Stepwise changes to a minibinder against a Streptomyces GntR C-terminal domain-containing protein

The starting design is a 63-residue minibinder with four helices, and it sits on its target, a GntR C-terminal domain-containing protein from Streptomyces, mainly through the first and last of them.

Starting design: SEERENLILLLLFVAYVEGEDFEEVFEDFGLSEEEREYVKEKLKEKLENGEEEQFREAAASFL

Target: MRSLFELRSCLEAQASQLAAVRGEPAVFAEFEDHFTRWHDLLRGPAVSDEQVSDYFALIRRFDEAVNKATDNSFLVDAMENLRVHVARVRRMAGHSQSRLEASASEHALIARAISRRDAALALHATHVHLHNSVEHFRHSWRPAERDAPEGQRTTTATETPR

Predicted starting complex, target first:
């Protein structure tokens, strides 16, 4: 069984590459503008929960636009299942502003590559984005709880469902 | 692998918070009955140890 990150790397990079060949440049130029504005905002003060939800909605619209632009029903079908899982996980995300900032910069580059019909850059920019996602995931599971600062330990009251 | 196990745990955490059973995750990863029991116990242990913030930080990887 391959991990979700490996599947994302294969499917999303190909989708971005096809979108650069088949998509409407103006659509993706608009996404580049939106992600650039978010990147600028995220370099400033901490954003609200509502702003984070607005950013997630932008990513979702971007992912839908990329899929539509691929004009490949097999790839779209495979991506649909993946996207459901990604969206559910994304809703659980803490408000890591540094990760949000990096995400906005990464998506802006992908959108720019697609808008300029640069298929090679679209492919590689998507790979870089997903590599950064994997690196963040790896560092999230450090054995830091053995050395965690006092006061960061909390016990949830909820039980594991069956 | 450790990365595979951590991804399974994150997806189980998501199902747990949403009040859903774990069956879809078990089927997606093809877990044996032994593996299913192991990851359920591991999730329970991490929640009892107060590691919810680590799950939420791991989820931020998907941004």
């Amino acid at each position: 069984m391959r991990s979700l990150f490996e599947l994302r790397s294969c499917l999303e990079a190909q989708a971005s590459q096809l979108a650069a060949v088949r998509g409407e440049p103006a659509v993706f130029a608009e996404f580049e503008d939106h992600f650039t504005r978010w990147h600028d905002l995220l370099r400033g003060p901490a954003v609200s929960d509502e702003q984070v939800s607005d950013y997630f909605a932008l990513i979702r619209r971007f992912d839908e636009a990329v899929n539509k632009a691929t004009d490949n029903s097999f790839l779209v079908d495979a991506m649909e299942n993946l996207r459901v899982h990604v969206a559910r996980v994304r809703r659980m995300a803490g408000h890591s502003q540094s990760r949000l900032e990096a995400s906005a910069s990464e998506h802006a580059l992908i959108a720019r590559a697609i808008s300029r019909r640069d298929a090679a850059l679209a492919l590689h920019a998507t790979h870089v984005h997903l590599h950064n996602s994997v690196e963040h995931f790896r560092h999230s599971w450090r054995p830091a709880e053995r050395d965690a600062p006092e006061g960061q330990r909390t016990t949830t009251a909820t039980e594991t469902p069956r | 692998s450790e990365e595979r196990e951590n991804l399974i745990l994150l997806l189980l955490f998501v199902a747990y918070v949403e009040g859903e059973d774990f069956e879809e995750v078990f089927e997606d990863f093809g877990l044996s009955e032994e593996e299913r029991e192991y990851v359920k116990e591991k999730l329970k242990e991490k929640l009892e140890n107060g590691e919810e913030e680590q799950f939420r930080e791991a989820a931020a990887s998907f941004l």

Binder helix 1 lays hydrophobic side chains against target L4, V89, M92 and F137, while binder E18 and E20 form salt bridges with target R88. Helix 4 covers target H136, F137 and W141, and the binder's final residue reaches target F56 and L100. None of these binders has been made or assayed, so all structures and binding effects are predictions. Each step is compared with the reference, the best design up to that point.

1. E57N and L63I together are predicted to boost binding. In helix 4, binder E57 hydrogen-bonds to target H136 and rests against S140, whereas N57 only grazes them. The terminal isoleucine keeps leucine's contacts with target F56, R99 and L100, exchanges R90 for A93, and adds a backbone hydrogen bond to S103. Its branching may suit this largely hydrophobic site, although the two changes are not separated. Both are carried forward.

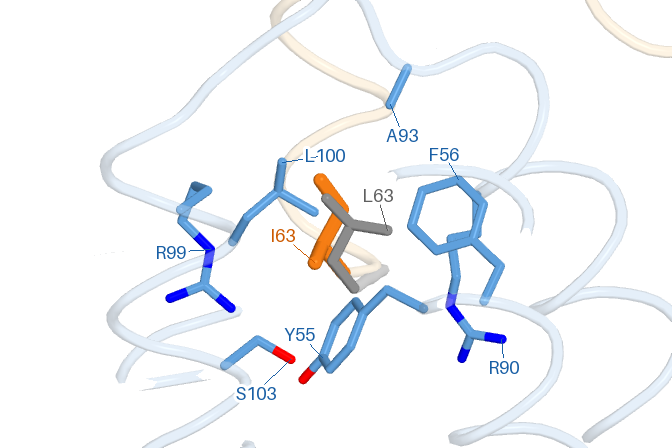
L63I near target F56, A93, R99, L100 and S103, with the old side chain gray, the new one orange and target residues blue. Throughout, dashed lines are the polar contacts of just the one model drawn; the text follows the consensus of the predictions, so the two can differ.

2. With L7E and Q54I, predicted affinity increases. Binder L7 in helix 1 lies against target L4 and F137; E7 keeps the L4 contact and hydrogen-bonds to the backbone of target S3 and L4. A carboxylate plausibly suits the exposed backbone amides where this target helix begins. In helix 4, I54 still touches target W141 but lacks glutamine's hydrogen bond to its backbone. Both changes enter the reference.

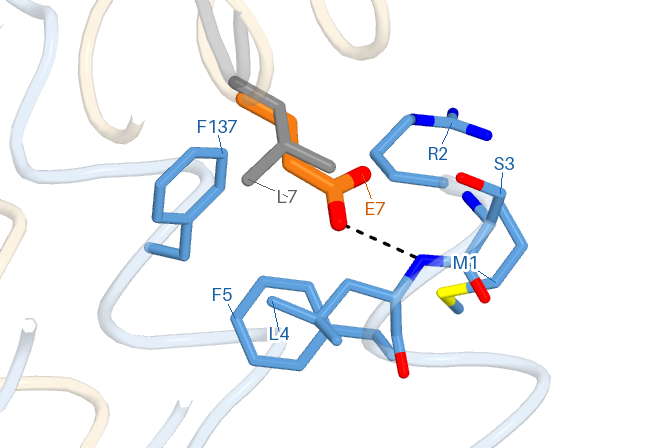
L7E beside target S3, L4, F5 and F137.

3. The pair F13A and A15P is computed to be strongly unfavorable. Neither helix 1 position holds the target firmly in the reference, and A13 actually gains contact with target M92. Nearby, however, binder V14 leaves target V89, V17 leaves target M92, and E18 loses its salt bridge to target R88. Proline may distort the helix, or removing the phenylalanine may loosen the binder's fold. The reference is retained.

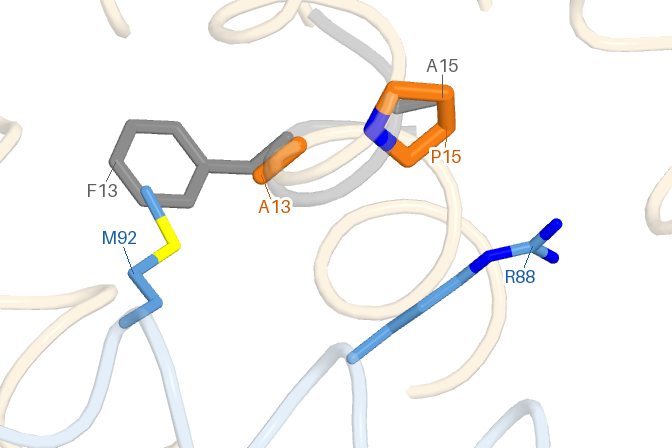
F13A and A15P with target R88 and M92.

4. N57E with S61A leaves predicted affinity essentially unchanged. In helix 4, the restored glutamate regains contact with target S140 and a backbone hydrogen bond to H136. A61 loses serine's hydrogen bonds to target H136 and F137 but still lies against both. The effects may cancel, or both may be small. Neither change is kept.

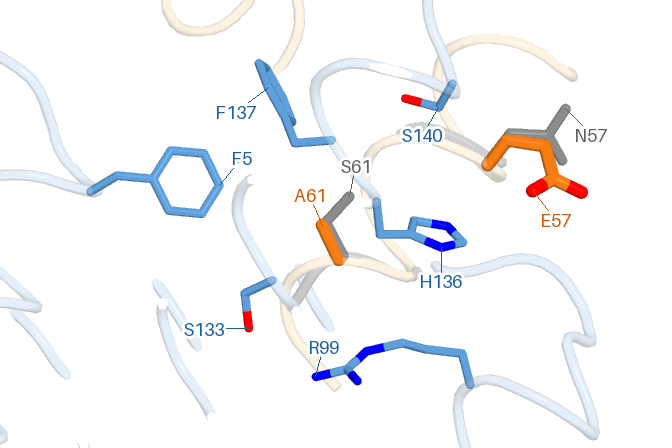
S61A and N57E next to target S133, H136, F137 and S140.

5. The modelled interface deteriorates with V14Y and V17Y. Both helix 1 valines touch target M92, and V14 also reaches target R88 and V89. Y14 gains a hydrogen bond to target R91 but loses V89, and Y17 finds no lasting partner. Binder E18 and E20 also lose their salt bridges to target R88, suggesting that the rings are too bulky for this stretch. The valines stay.

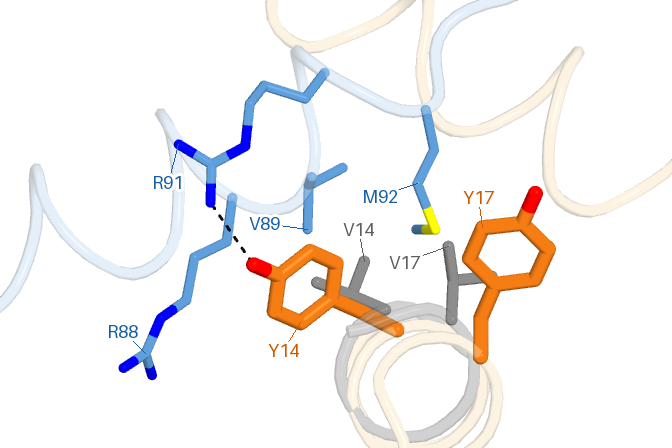
V14Y and V17Y with target R88, V89, R91 and M92.

6. E18D and A59V are predicted to diminish binding greatly. Binder E18 in helix 1 pairs with target R88 and R91, but the shorter aspartate reaches only R91. In helix 4, V59 keeps alanine's contacts with target V89 and M92 but loses A93, and binder R56 loses its backbone hydrogen bond to target G94. Reduced reach and added bulk could each contribute. The pair is discarded.

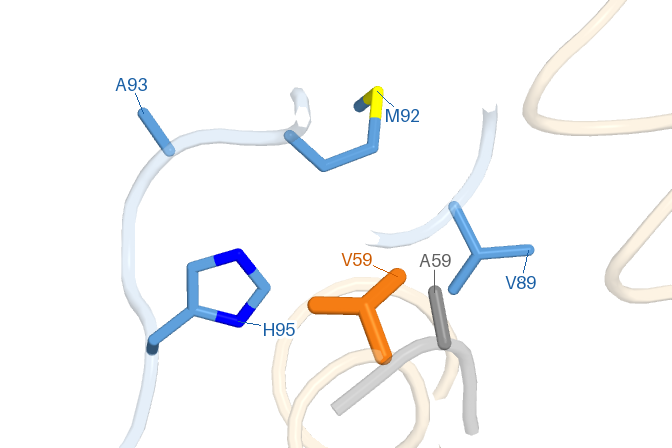
A59V near target V89, M92 and A93.

7. E3W combined with A15D is computed to be roughly neutral. Early in helix 1, W3 replaces glutamate's salt bridges to target R2 and R138 with broad packing that includes target F5, V134 and F137. D15 forms a salt bridge with target R88, which alanine only brushes, but binder E20 loses its own. These exchanges appear to bring no net gain, and the reference stands.

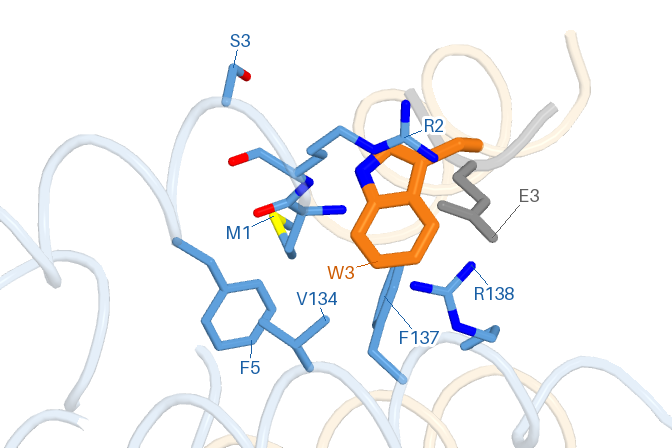
E3W among target R2, F5, V134, F137 and R138.

8. Predicted affinity decreases sharply with F29Y and G50W. The variant cannot be placed reliably on the target, so its contacts are unknown. In the reference, binder F29 in helix 2 only skims target S3, and loop residue G50 has no stable contact. The loop may need glycine's flexibility, but the interface itself offers no explanation. Neither change is adopted.

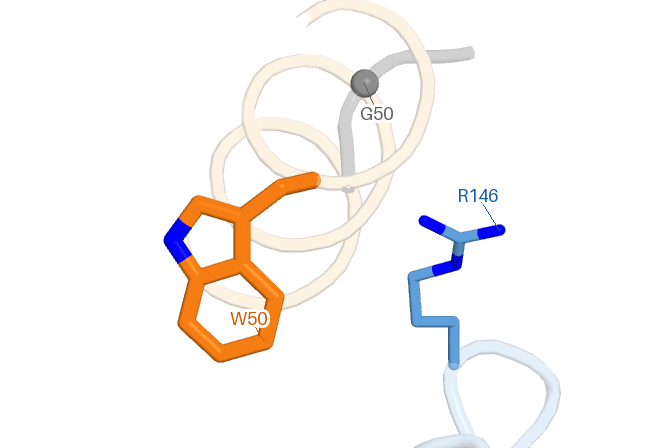
G50W overlaid on the reference's position, with target R146.

9. D28S and E51A are computed to be highly unfavorable, and no dependable binding arrangement emerges. Binder D28 in helix 2 makes only a glancing contact with target H85 in the reference, and E51 in helix 4 has no persistent partner on the target. These contacts do not account for so large a loss. Both acidic residues remain.

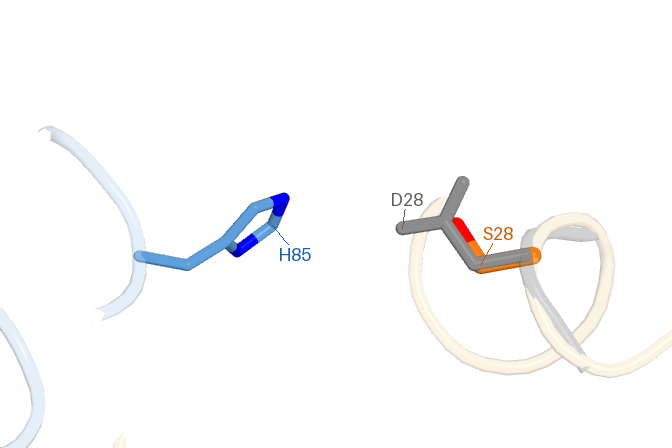
D28S superimposed on the reference, near target H85.

10. With the reversions E7L and I63L, the modelled interface deteriorates markedly. Binder L7 touches target L4 and F137 but cannot make glutamate's hydrogen bonds to the target backbone. L63 keeps target F56, R99 and L100 but loses A93. The result supports E7 and I63 as a pair without showing which matters more, and both are retained.

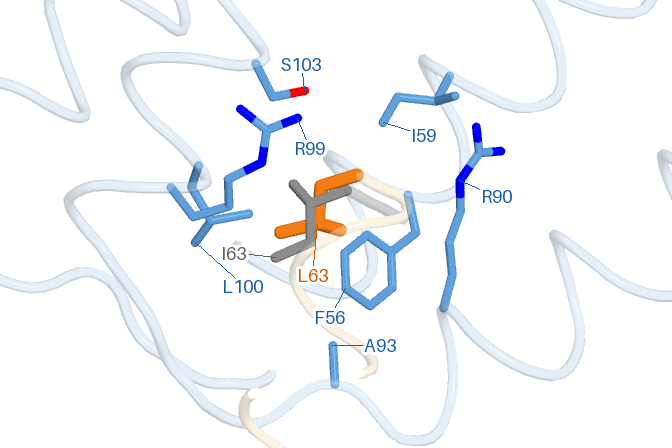
I63L with target F56, A93, R99 and L100.

11. The modelled interface improves with E3M and K42R. Binder M3 gives up glutamate's salt bridges to target R2 and R138 and settles against target F5, V134, F137 and R138, a largely hydrophobic patch that plausibly suits a flexible nonpolar chain. Binder R4 gains a hydrogen bond to the backbone of target R2, and binder D28 one to target H85. Position 42 in helix 3 has no steady contact before or after, though an indirect contribution is possible. This variant becomes the reference.

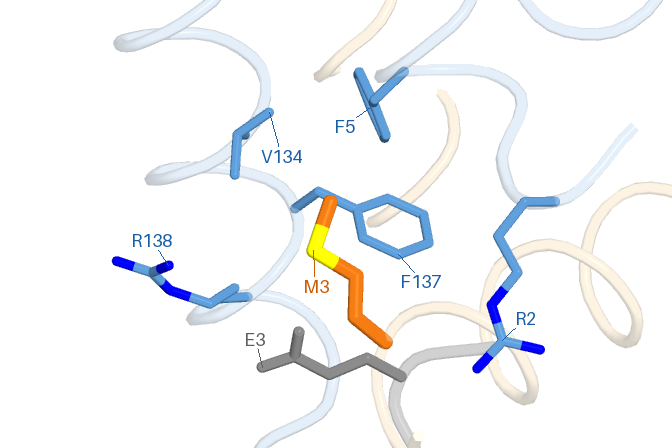
E3M beside target R2, F5, V134, F137 and R138.

12. L11M with A58K is predicted to diminish binding severely, leaving the binder's placement uncertain. In the reference, L11 in helix 1 touches target L4, and A58 in helix 4 sits against target F137 and W141. A charged lysine may be poorly accommodated between those rings, although the methionine could also be responsible. Both changes are dropped.

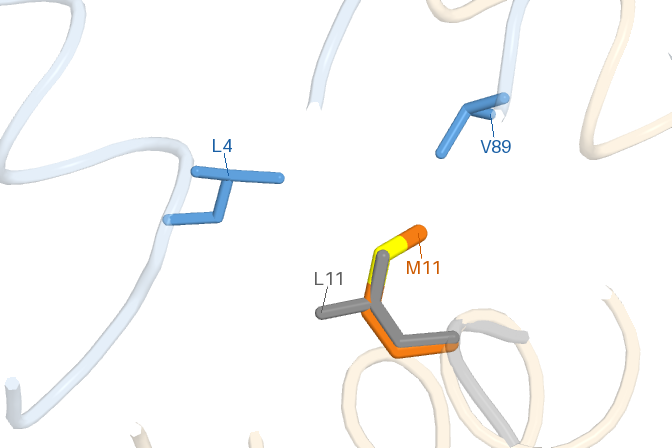
L11M laid onto the reference's position, with target L4 and V89.

13. Predicted affinity decreases with L9F and F55Y. Binder L9 in helix 1 lightly touches target W141, and F9 loses even that contact. Y55 in helix 4 rests on target W141 as the phenylalanine does. Other contacts are gained, including binder L10 with target F137, so the contacts do not readily explain the decline. The reference is unchanged.

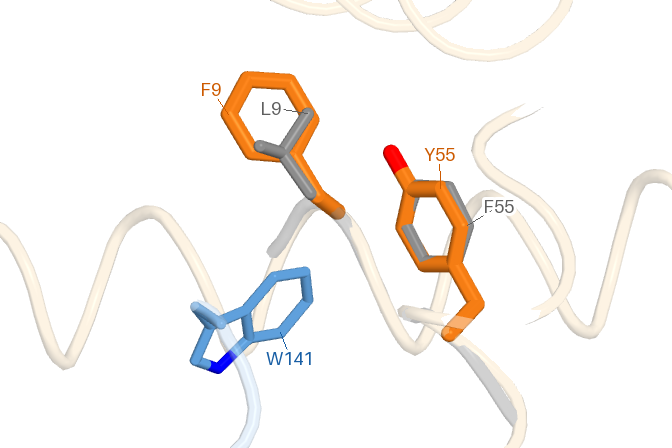
F55Y and L9F with target W141.

14. R4K and F29I are computed to be unfavorable. Despite their like charges, binder R4 in helix 1 lies along target R2 and hydrogen-bonds to its backbone, whereas K4 scarcely reaches it. Binder F29 now covers target M1 and R2, contacts that I29 does not sustain. Both changes seem to loosen the hold on the target's N-terminus, and neither is kept.

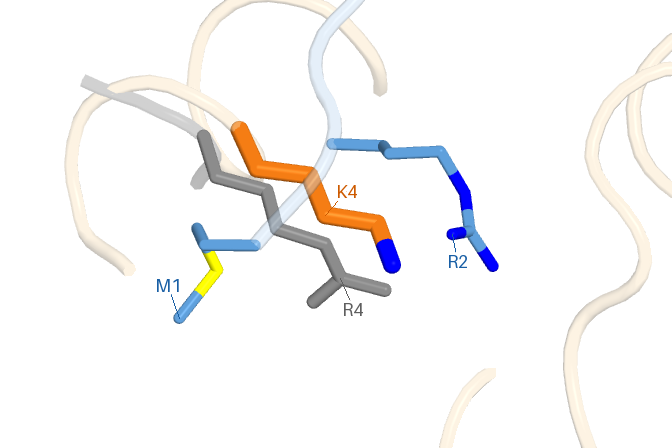
R4K next to target M1 and R2.

15. On introducing L10W and D28T, predicted affinity decreases steeply, and the complex has no well-defined arrangement. In the reference, binder L10 in helix 1 contacts target V89 and W141, while D28 hydrogen-bonds to target H85 and, backbone to backbone, to M1. Tryptophan may crowd the middle of the interface, and threonine may disturb helix 2 or its contacts. The pair is set aside.

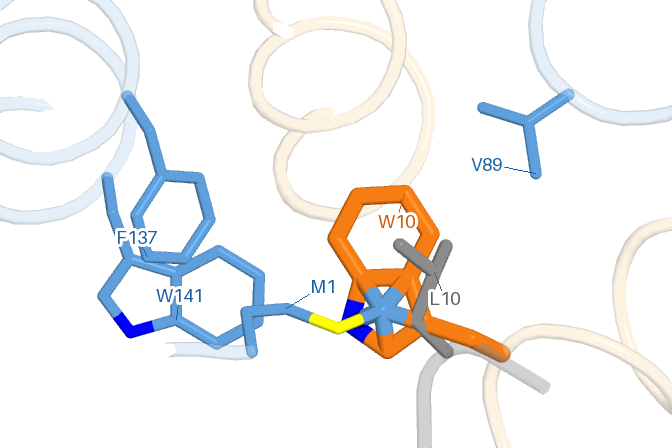
L10W with target M1, V89, F137 and W141.

16. E7K with L10Q is computed to be very unfavorable, and the variant finds no reliable position on the target. Binder E7 in the reference hydrogen-bonds to target S3 and the backbone of L4 and F5, and lysine cannot take over its role as an acceptor. Glutamine also puts a polar group where leucine meets target V89 and W141. Either could explain the loss, and the reference stands.

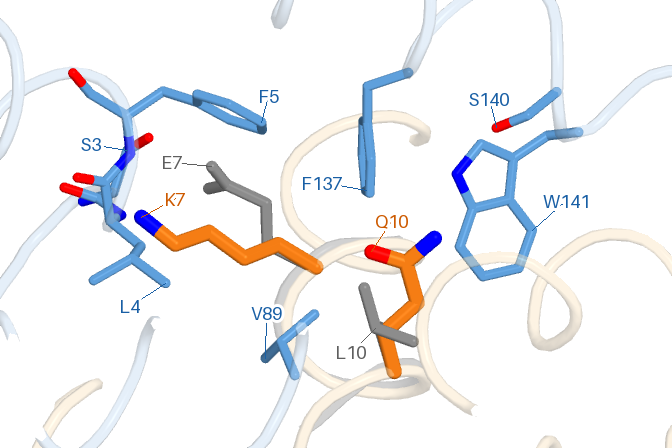
E7K and L10Q overlaid on the reference, with target S3, L4, F5, V89, F137 and W141.

17. The modelled interface is about as good with D28N and A58M as without them. Binder N28 loses aspartate's hydrogen bonds to target M1 and H85. M58 keeps alanine's contacts with target F137 and W141 and extends to S140. Position 58 can evidently hold a long side chain, so its size alone is unlikely to explain step 12. Neither change is carried forward.

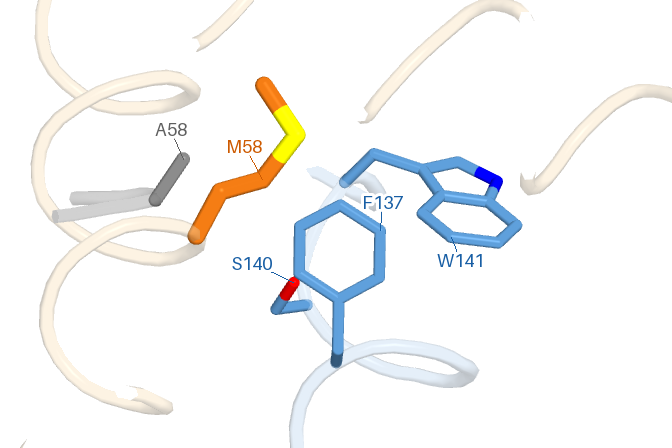
A58M near target F137, S140 and W141.

18. R4I and E7R are predicted to diminish binding substantially. Binder I4 loses arginine's contacts with target R2. R7 still hydrogen-bonds to target S3 and touches F5 and F137, but no longer bonds to the backbone of target L4 and F5. Binder D28 also loses its hydrogen bonds to target M1 and H85. The polar network around the target's N-terminus appears to come apart, and the reference is retained.

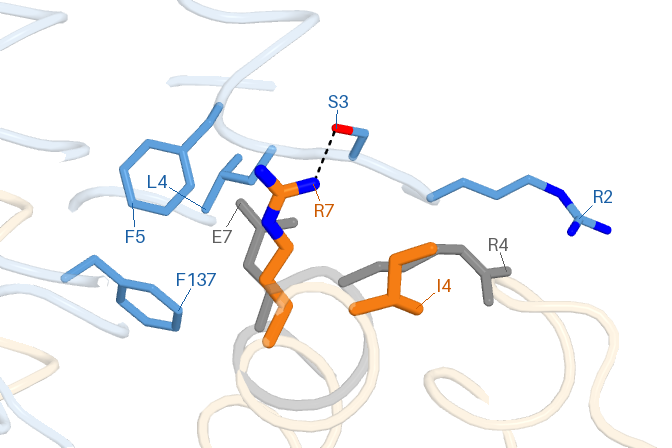
E7R and R4I with target R2, S3, L4, F5 and F137.

The best design overall is that of step 11, which carries E3M, L7E, K42R, Q54I, E57N and L63I. It is predicted to bind far better than the starting design, and its interface is modelled with confidence.

Final design: SEMRENEILLLLFVAYVEGEDFEEVFEDFGLSEEEREYVKERLKEKLENGEEEIFRNAAASFI

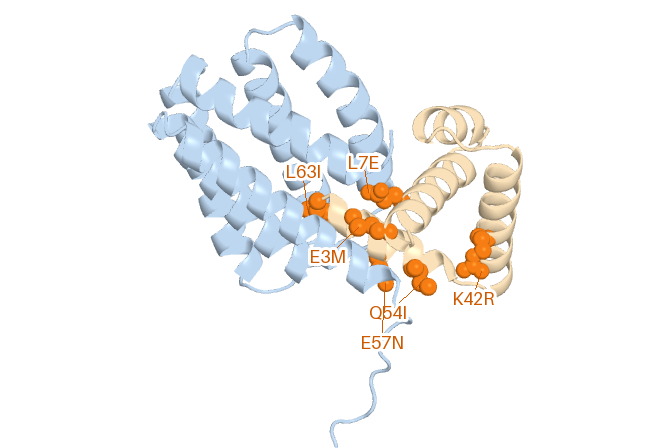
The final complex, with the target pale blue, the binder pale orange and side chains that differ from the start as orange spheres.

The predictions favor a binder that covers the target's hydrophobic surface with helices 1 and 4 and secures the edges with polar contacts. In helix 1, this means methionine at position 3 against target F5, V134 and F137, and moderately sized aliphatic residues at 10, 11, 14 and 17 along target L4, V89 and M92. Toward the binder's C-terminus, it means hydrophobic residues at 54, 55 and 58 around target W141, alanine at 59 against target A93, and isoleucine at 63 by target F56 and L100. Binder F62, never varied, lies among target L4, F5, V86 and V89. At the edges, the models favor glutamate at 7 for the backbone of the target's first helical turn, binder R4, D28 and F29 around the target's N-terminus, and glutamate at 18 to span target R88 and R91.

Because every change comes paired with another, what to avoid is an inference. The predictions disfavor leucine or a positive charge at binder position 7, bulky or polar residues at 10, tyrosines at 14 and 17, proline within helix 1, lysine at 58 and valine at 59. They also argue for care at positions with little target contact, since changes there can accompany large predicted losses.